# Minibinder design against a clostridial alpha-E domain-containing protein

Target, an alpha-E domain-containing protein from Clostridia: MGIITLEKSDHLFWLGRYTERVHTTLKMYLKSSDRMIDSDPNYYAEYCKKIGITNIYGSRENFVKTYPFDESDPNSIISNLNRAYDNAIVMRDYIGTETMAYIQLAIDDIKTAERGDTPLADLMLAIDHILAFWGCVNDLIDDEQIRNIIKLGKGVERIDLYLSLNRCVSDIQKEYRRMKQFLAKSLMRYDESVLYTMDNMLSQYEFDYMNVRNLLRNLFVVSQ

Starting design, a 63-residue minibinder: MTLAEQLEHLADLISRIDDPDDPAYQKLSRRFFALLKEAKENGGELSEEEIVRIVLRVWDEFD

Here is the predicted structure of the unmutated complex.
Amino acid sequence: MGIITLEKSDHLFWLGRYTERVHTTLKMYLKSSDRMIDSDPNYYAEYCKKIGITNIYGSRENFVKTYPFDESDPNSIISNLNRAYDNAIVMRDYIGTETMAYIQLAIDDIKTAERGDTPLADLMLAIDHILAFWGCVNDLIDDEQIRNIIKLGKGVERIDLYLSLNRCVSDIQKEYRRMKQFLAKSLMRYDESVLYTMDNMLSQYEFDYMNVRNLLRNLFVVSQ
Amino acid sequence: MTLAEQLEHLADLISRIDDPDDPAYQKLSRRFFALLKEAKENGGELSEEEIVRIVLRVWDEFD
Repeated sequence: MGIITLEKSDHLFWLGRYTERVHTTLKMYLKSSDRMIDSDPNYYAEYCKKIGITNIYGSRENFVKTYPFDESDPNSIISNLNRAYDNAIVMRDYIGTETMAYIQLAIDDIKTAERGDTPLADLMLAIDHILAFWGCVNDLIDDEQIRNIIKLGKGVERIDLYLSLNRCVSDIQKEYRRMKQFLAKSLMRYDESVLYTMDNMLSQYEFDYMNVRNLLRNLFVVSQ
Repeated sequence: MTLAEQLEHLADLISRIDDPDDPAYQKLSRRFFALLKEAKENGGELSEEEIVRIVLRVWDEFD
């Protein structure tokens, strides 16, 4: 058993977070594309608001053309996936080359979609490679701590996105229960008073989403 | 079954699985996307609009 430093844990955690961010935002982009292309020229601005990014795009047409593909946009799909890949490279000895390769293949899919005649279908294939990445995390990473740090990053990101998307309470509660399972097995340090507060709030059938987001943001900020 | 019917069937099965870590979810999803890739590469069997519609059924609960 290797010792997992705070720096290494952070790389694994953000690998999970960025990959899930891409997974959820890309699915939403694809789901929203019919509305943006055909029926509602202003929906892209609501999309930006829902996922918590600044609307720098100026028009529906520019958003659709650039948001998945623009490496100079720090909030783009490709930029988040590149960040996932950077963490995967640093941790390649712990996650394995096949696990890392599926992130690279998803990047390749996005680049193919930019150049191709069927960009929506090509972007959907990137989701297949992201699913394969999660399959590798589950099946190929034998170290329980390493596996669950990555899955904890997935869980934290999903809850944060679901709160921003105003998903129903039961979806938030389900993902919170899953996240706690990953947290327990990850051995990551966290603020126990923050978790206790989250437990109390998320046991109710109704709660303030912004308060939960703030608690989640502070969960891994250890007091000095 | 037509390719579209096979994809619709897989989408329905996937949509009923609550746990994304369930081995069945992973296996069915990979099969779904393998068929989708085959449909795209073989050309003309499904339009991009049909592909999007089918995939959106898989992701119903994410909206």

The site was mostly helical, with hydrophobic target residues L30, L120, M124, I127 and L131 among charged ones such as K27, K31, D122 and D128. The starting binder faced it with helices 2 and 3 and its C-terminal tail, while a loop reached target K154 and R178. All structures and outcomes here were computed, and binding was never measured.

Mutant 1. F33L, in binder helix 2, left the prediction essentially level with the starting design. The phenylalanine had rested on target M124, D128 and L131. Leucine kept M124 and D128 and exchanged L131 for I127, so a smaller hydrophobic side chain apparently sufficed in this background. The change was not kept.

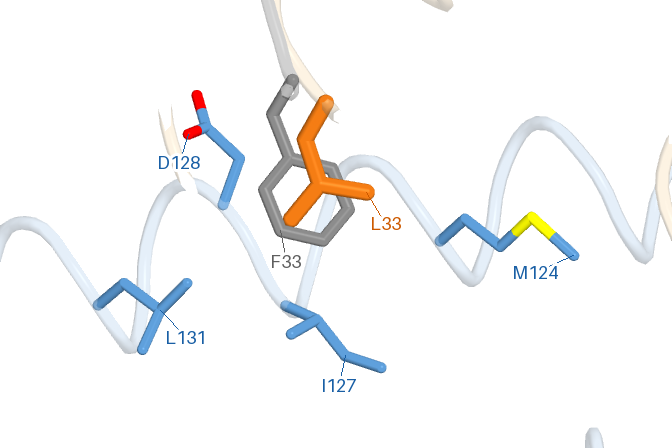
F33L with target M124, I127, D128 and L131; in the close-ups the old side chain is gray, the new one orange and the target's residues blue. In every panel, a dashed line is a polar contact in that particular model; some don't hold up in repeat predictions, and the text doesn't count them.

Mutant 2. With V52L, in binder helix 3, the modelled interface improved. Valine had touched target L120 and M124, whereas leucine gave up L120 and spanned from M124 to L30 and D34. Binder I51 also met M124, and binder R53 formed salt bridges with target D34 and D38. The longer side chain may have seated helix 3 better across the site. This became the best design so far.

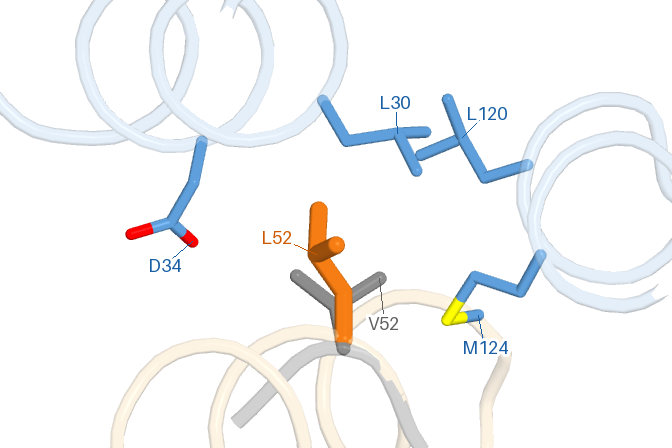
V52L with target L30, D34, L120 and M124.

Mutant 3. Q26Y, in binder helix 2, made no real difference to the prediction. Glutamine had only grazed target L131, while tyrosine lay against L131 and W134 and hydrogen-bonded to K154. The added contacts brought no evident advantage, and Q26 stayed.

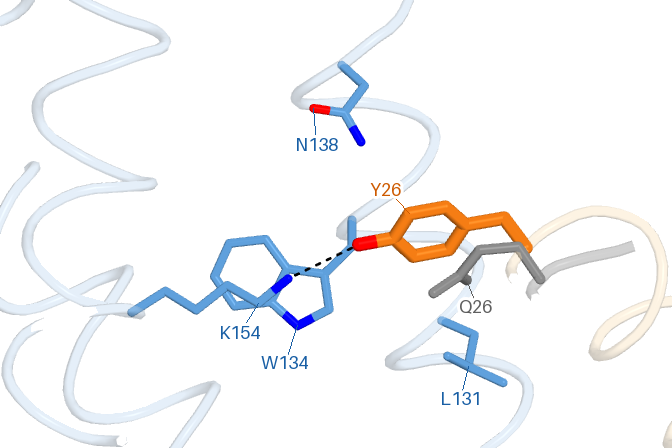
Q26Y with target L131, W134, N138 and K154.

Mutant 4. The binder loop change D21S came out about even in the prediction. Aspartate had formed a salt bridge with target K154; serine merely brushed N138, and binder D19 lost its bridge to target R178. These peripheral charge pairs probably contributed little, as is common where water competes for them. D21 was retained.

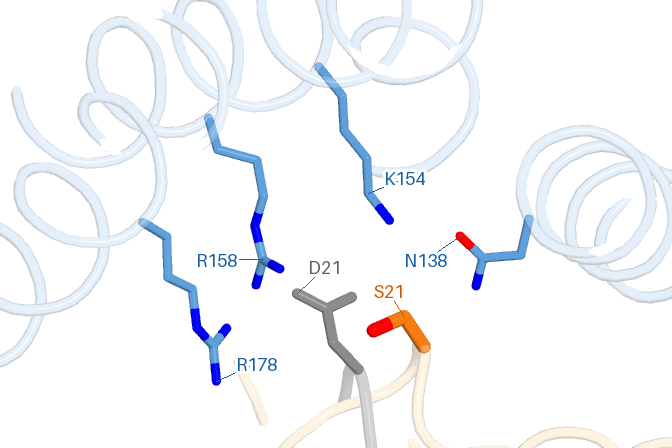
D21S with target N138, K154, R158 and R178.

Mutant 5. E48D, in binder helix 3, gave a poorer predicted binder and was dropped. Both acids lay against target T118 and L120 and hydrogen-bonded to the backbone of L120 and A121, so the contacts did not explain the loss. Aspartate is one carbon shorter and may have reached that backbone with less favorable geometry.

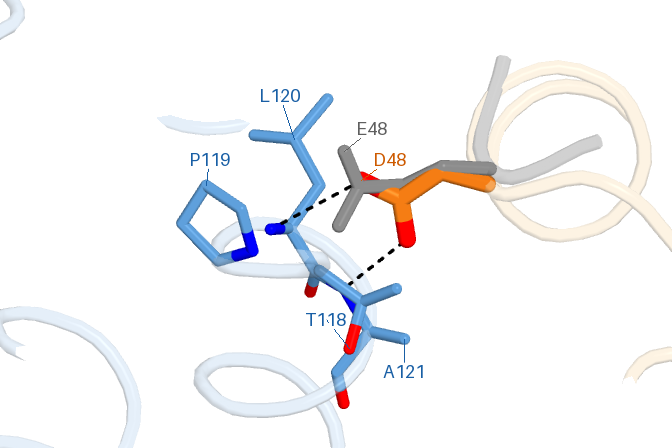
E48D with target T118, P119, L120 and A121.

Mutant 6. L36V, in binder helix 2, came out far ahead in the prediction. Leucine and valine both touched target L125, and no gained or lost contact accounted for the effect. One possibility is that the shorter side chain let the helix settle more comfortably against the target. V36 joined L52 in the best design so far.

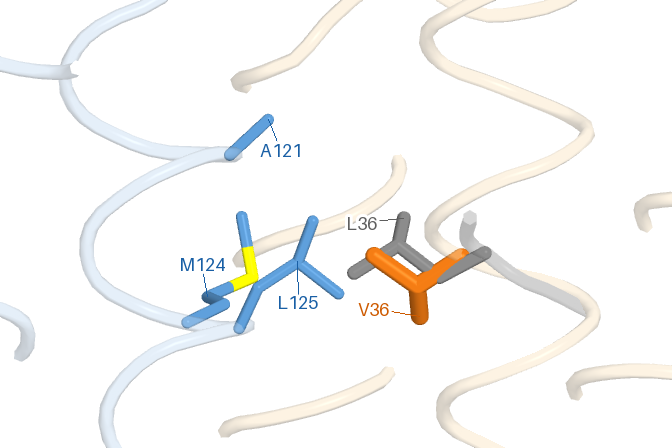
L36V with target A121, M124 and L125.

Mutant 7. When F33L was made alongside V36 and L52, the modelled interaction became much weaker. As in mutant 1, leucine traded target L131 for I127, but this time binder V36 also lost touch with target L125. The earlier changes seem to have made the fit dependent on the larger ring, which was kept.

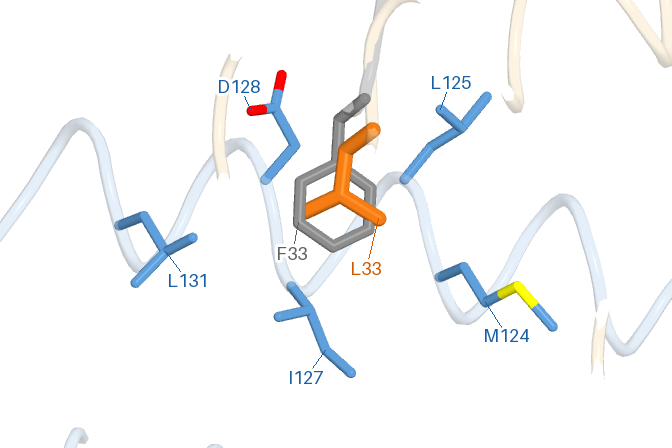
F33L with target M124, L125, I127, D128 and L131.

Mutant 8. F33R was expected to hurt badly and was discarded. Phenylalanine had covered target M124, D128 and L131, but the arginine mutant could not be placed reliably, so its contacts were unknown. Putting a charge into this largely hydrophobic patch was plausibly costly, even with D128 nearby.

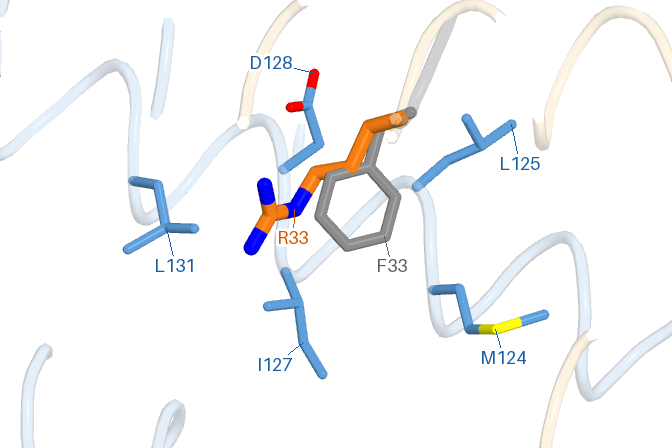
F33R with target M124, L125, I127, D128 and L131.

Mutant 9. V55F, in binder helix 3, produced a far better predicted binder. Valine had reached only target M124, while the ring also touched L30 and I127, probably filling hydrophobic space between the target helices. The binder loop changed partners too: D21 left target K154 and R178 for N138 and K151, and D19 lost its bridge to R178. The best design so far now carried V36, L52 and F55.

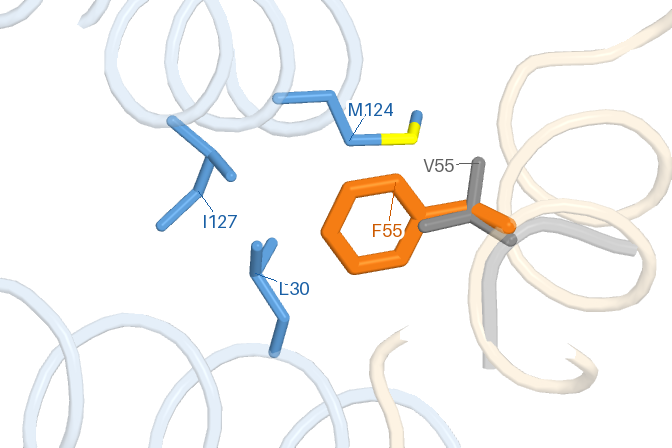
V55F with target L30, M124 and I127.

Mutant 10. With F33L in the F55 background, the modelled interface deteriorated sharply. Phenylalanine had lain across target M124, L125, D128 and L131; leucine lost L125 and L131 and picked up I127. Binder D21 also swapped target N138 and K151 for K154 and R158. The new ring at position 55 evidently could not stand in for F33, which remained.

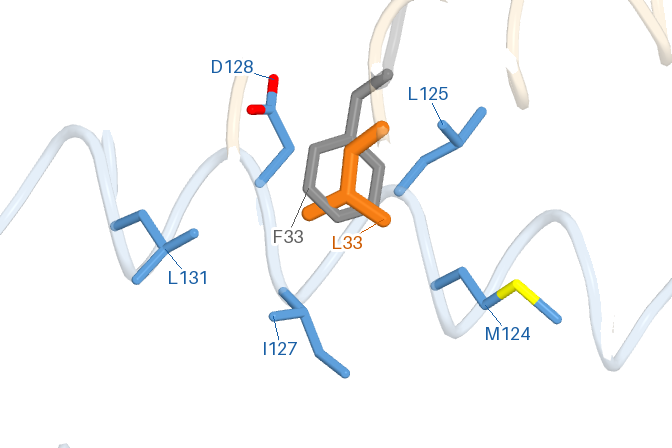
F33L with target M124, L125, I127, D128 and L131.

Mutant 11. L56A, in binder helix 3, fell behind in the prediction. Leucine had leaned on target K31 and D34. Alanine still touched D34 but met K31 only through a backbone hydrogen bond, and binder D21 shifted as in mutant 10. Losing nonpolar contact with the lysine's long hydrocarbon stem was a likely cost, and L56 stayed.

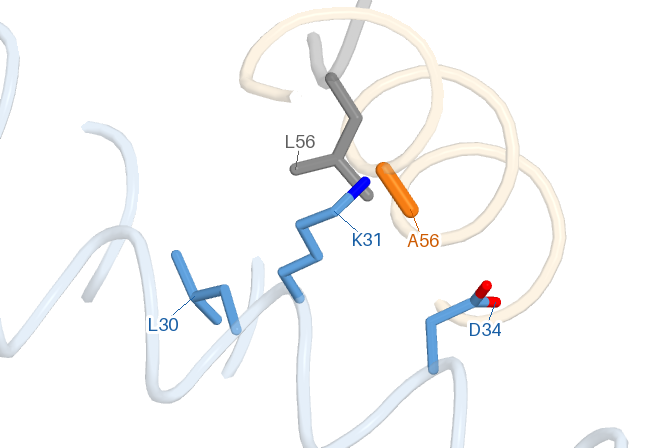
L56A with target L30, K31 and D34.

Mutant 12. The modelled interaction was about as strong with I51L, in binder helix 3, as without it. Both isomers touched target M124, suggesting that the branching of the side chain mattered little here. The change was not carried forward.

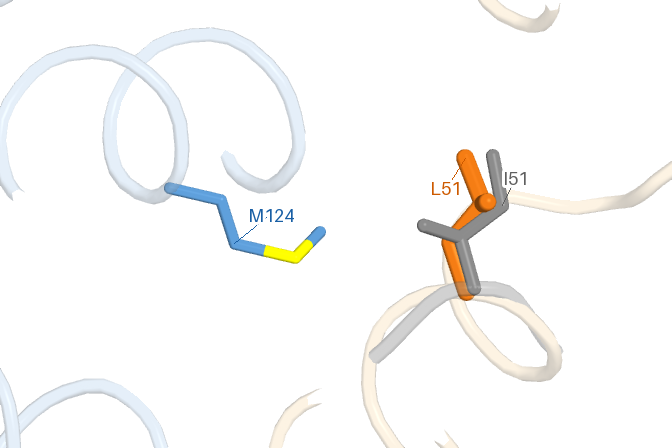
I51L with target M124.

Mutant 13. K40H, in binder helix 2, weakened the modelled interaction. Lysine had run along target T118, A121 and D122 and formed a salt bridge with D122. Histidine, shorter and mostly uncharged at neutral pH, hydrogen-bonded to T118 and D122 instead, and binder V36 lost contact with target L125. The lysine's charge and reach probably suited this spot better, and it was retained.

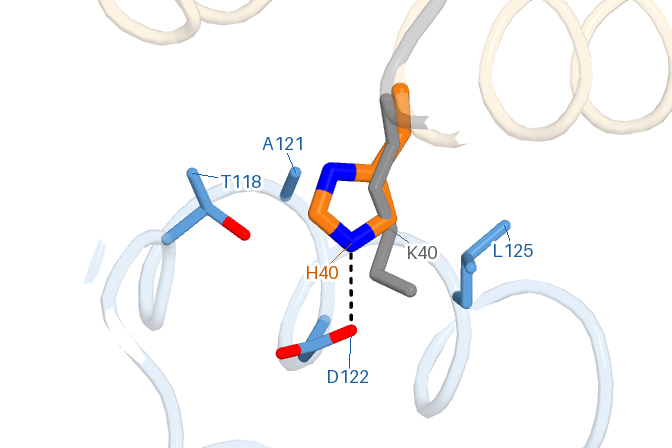
K40H with target T118, A121, D122 and L125.

Mutant 14. R31Q, in binder helix 2, was expected neither to help nor to hurt. Neither side chain made a consistent contact with the target, which fitted a position outside the interface. R31 was left in place.

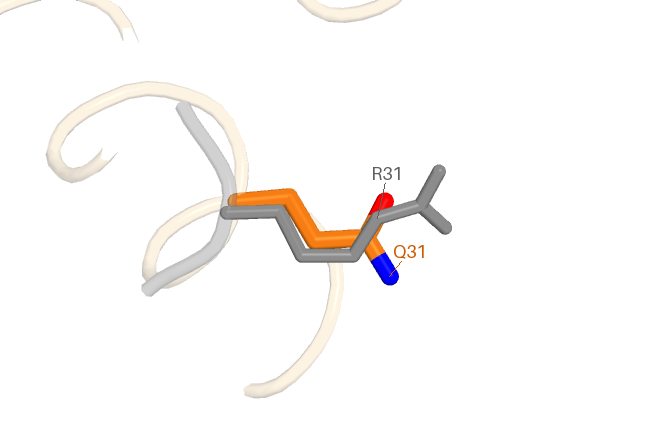
R31Q, with no target residue close enough to be drawn.

Mutant 15. F62Y, in the binder's tail, left the modelled interface about as good as before. Phenylalanine by then had no stable target partner, while tyrosine rested against target R167. This contact at the rim apparently added little, and the change was not adopted.

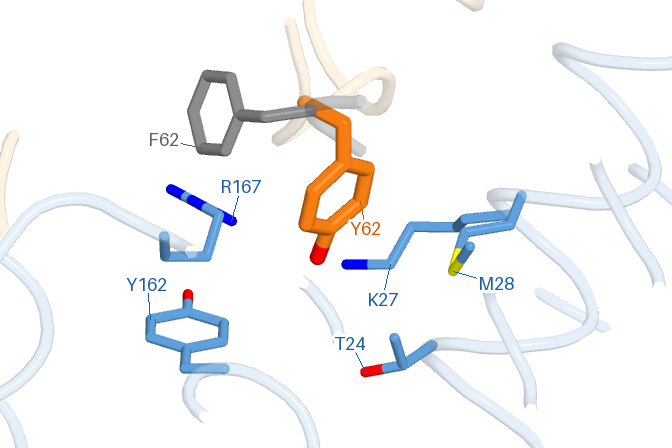
F62Y with target T24, K27, M28, Y162 and R167.

Mutant 16. E48K came out far behind in the prediction and was discarded. Lysine touched target T118 and A121 but lost the glutamate's hydrogen bonds to the backbone of L120 and A121. Binder R30 also lost its hydrogen bond to the backbone of target D128. Exposed backbone NH groups at the start of a helix attract a carboxylate, and lysine cannot accept their hydrogen bonds, which probably explained much of the loss.

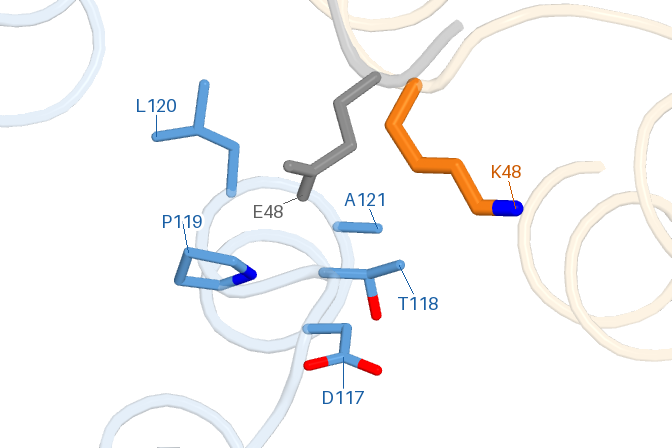
E48K with target D117, T118, P119, L120 and A121.

The best design overall was mutant 9, combining L36V, V52L and V55F. It was a far better predicted binder than the starting design, and its interface was modelled with confidence.

Final sequence: MTLAEQLEHLADLISRIDDPDDPAYQKLSRRFFALVKEAKENGGELSEEEILRIFLRVWDEFD

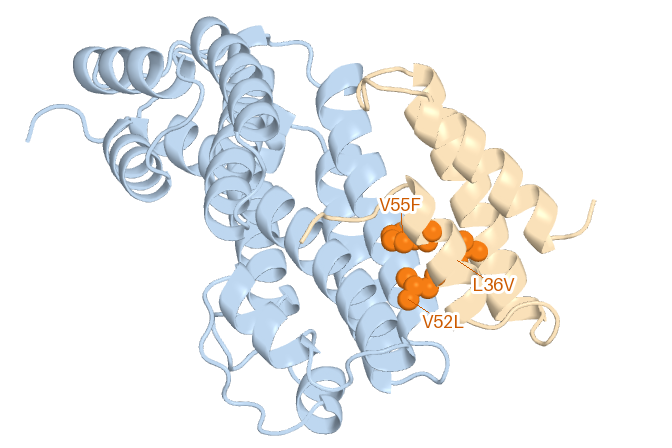
The final complex, with the target pale blue, the binder pale orange and the side chains that differ from the start shown as orange spheres.

The predictions favored a well-filled hydrophobic center around target M124. On the binder, this meant phenylalanine at 33 reaching target L125 and L131, phenylalanine at 55 reaching L30 and I127, and leucine at 52 spanning M124 and L30. Leucine was also preferred to alanine at 56, against target K31. Larger was not always better, since valine was strongly favored over leucine at 36, beside target L125.

At the edge, the predictions favored glutamate at binder position 48 for the backbone of target L120 and A121, and lysine at 40 for target D122. They argued against shortening the acid or reversing its charge, against histidine at 40, and against arginine at 33 or, once V36 and L52 were present, leucine there. The substitutions tried at binder positions 21, 26, 31, 51 and 62 made little predicted difference, even when they added contacts.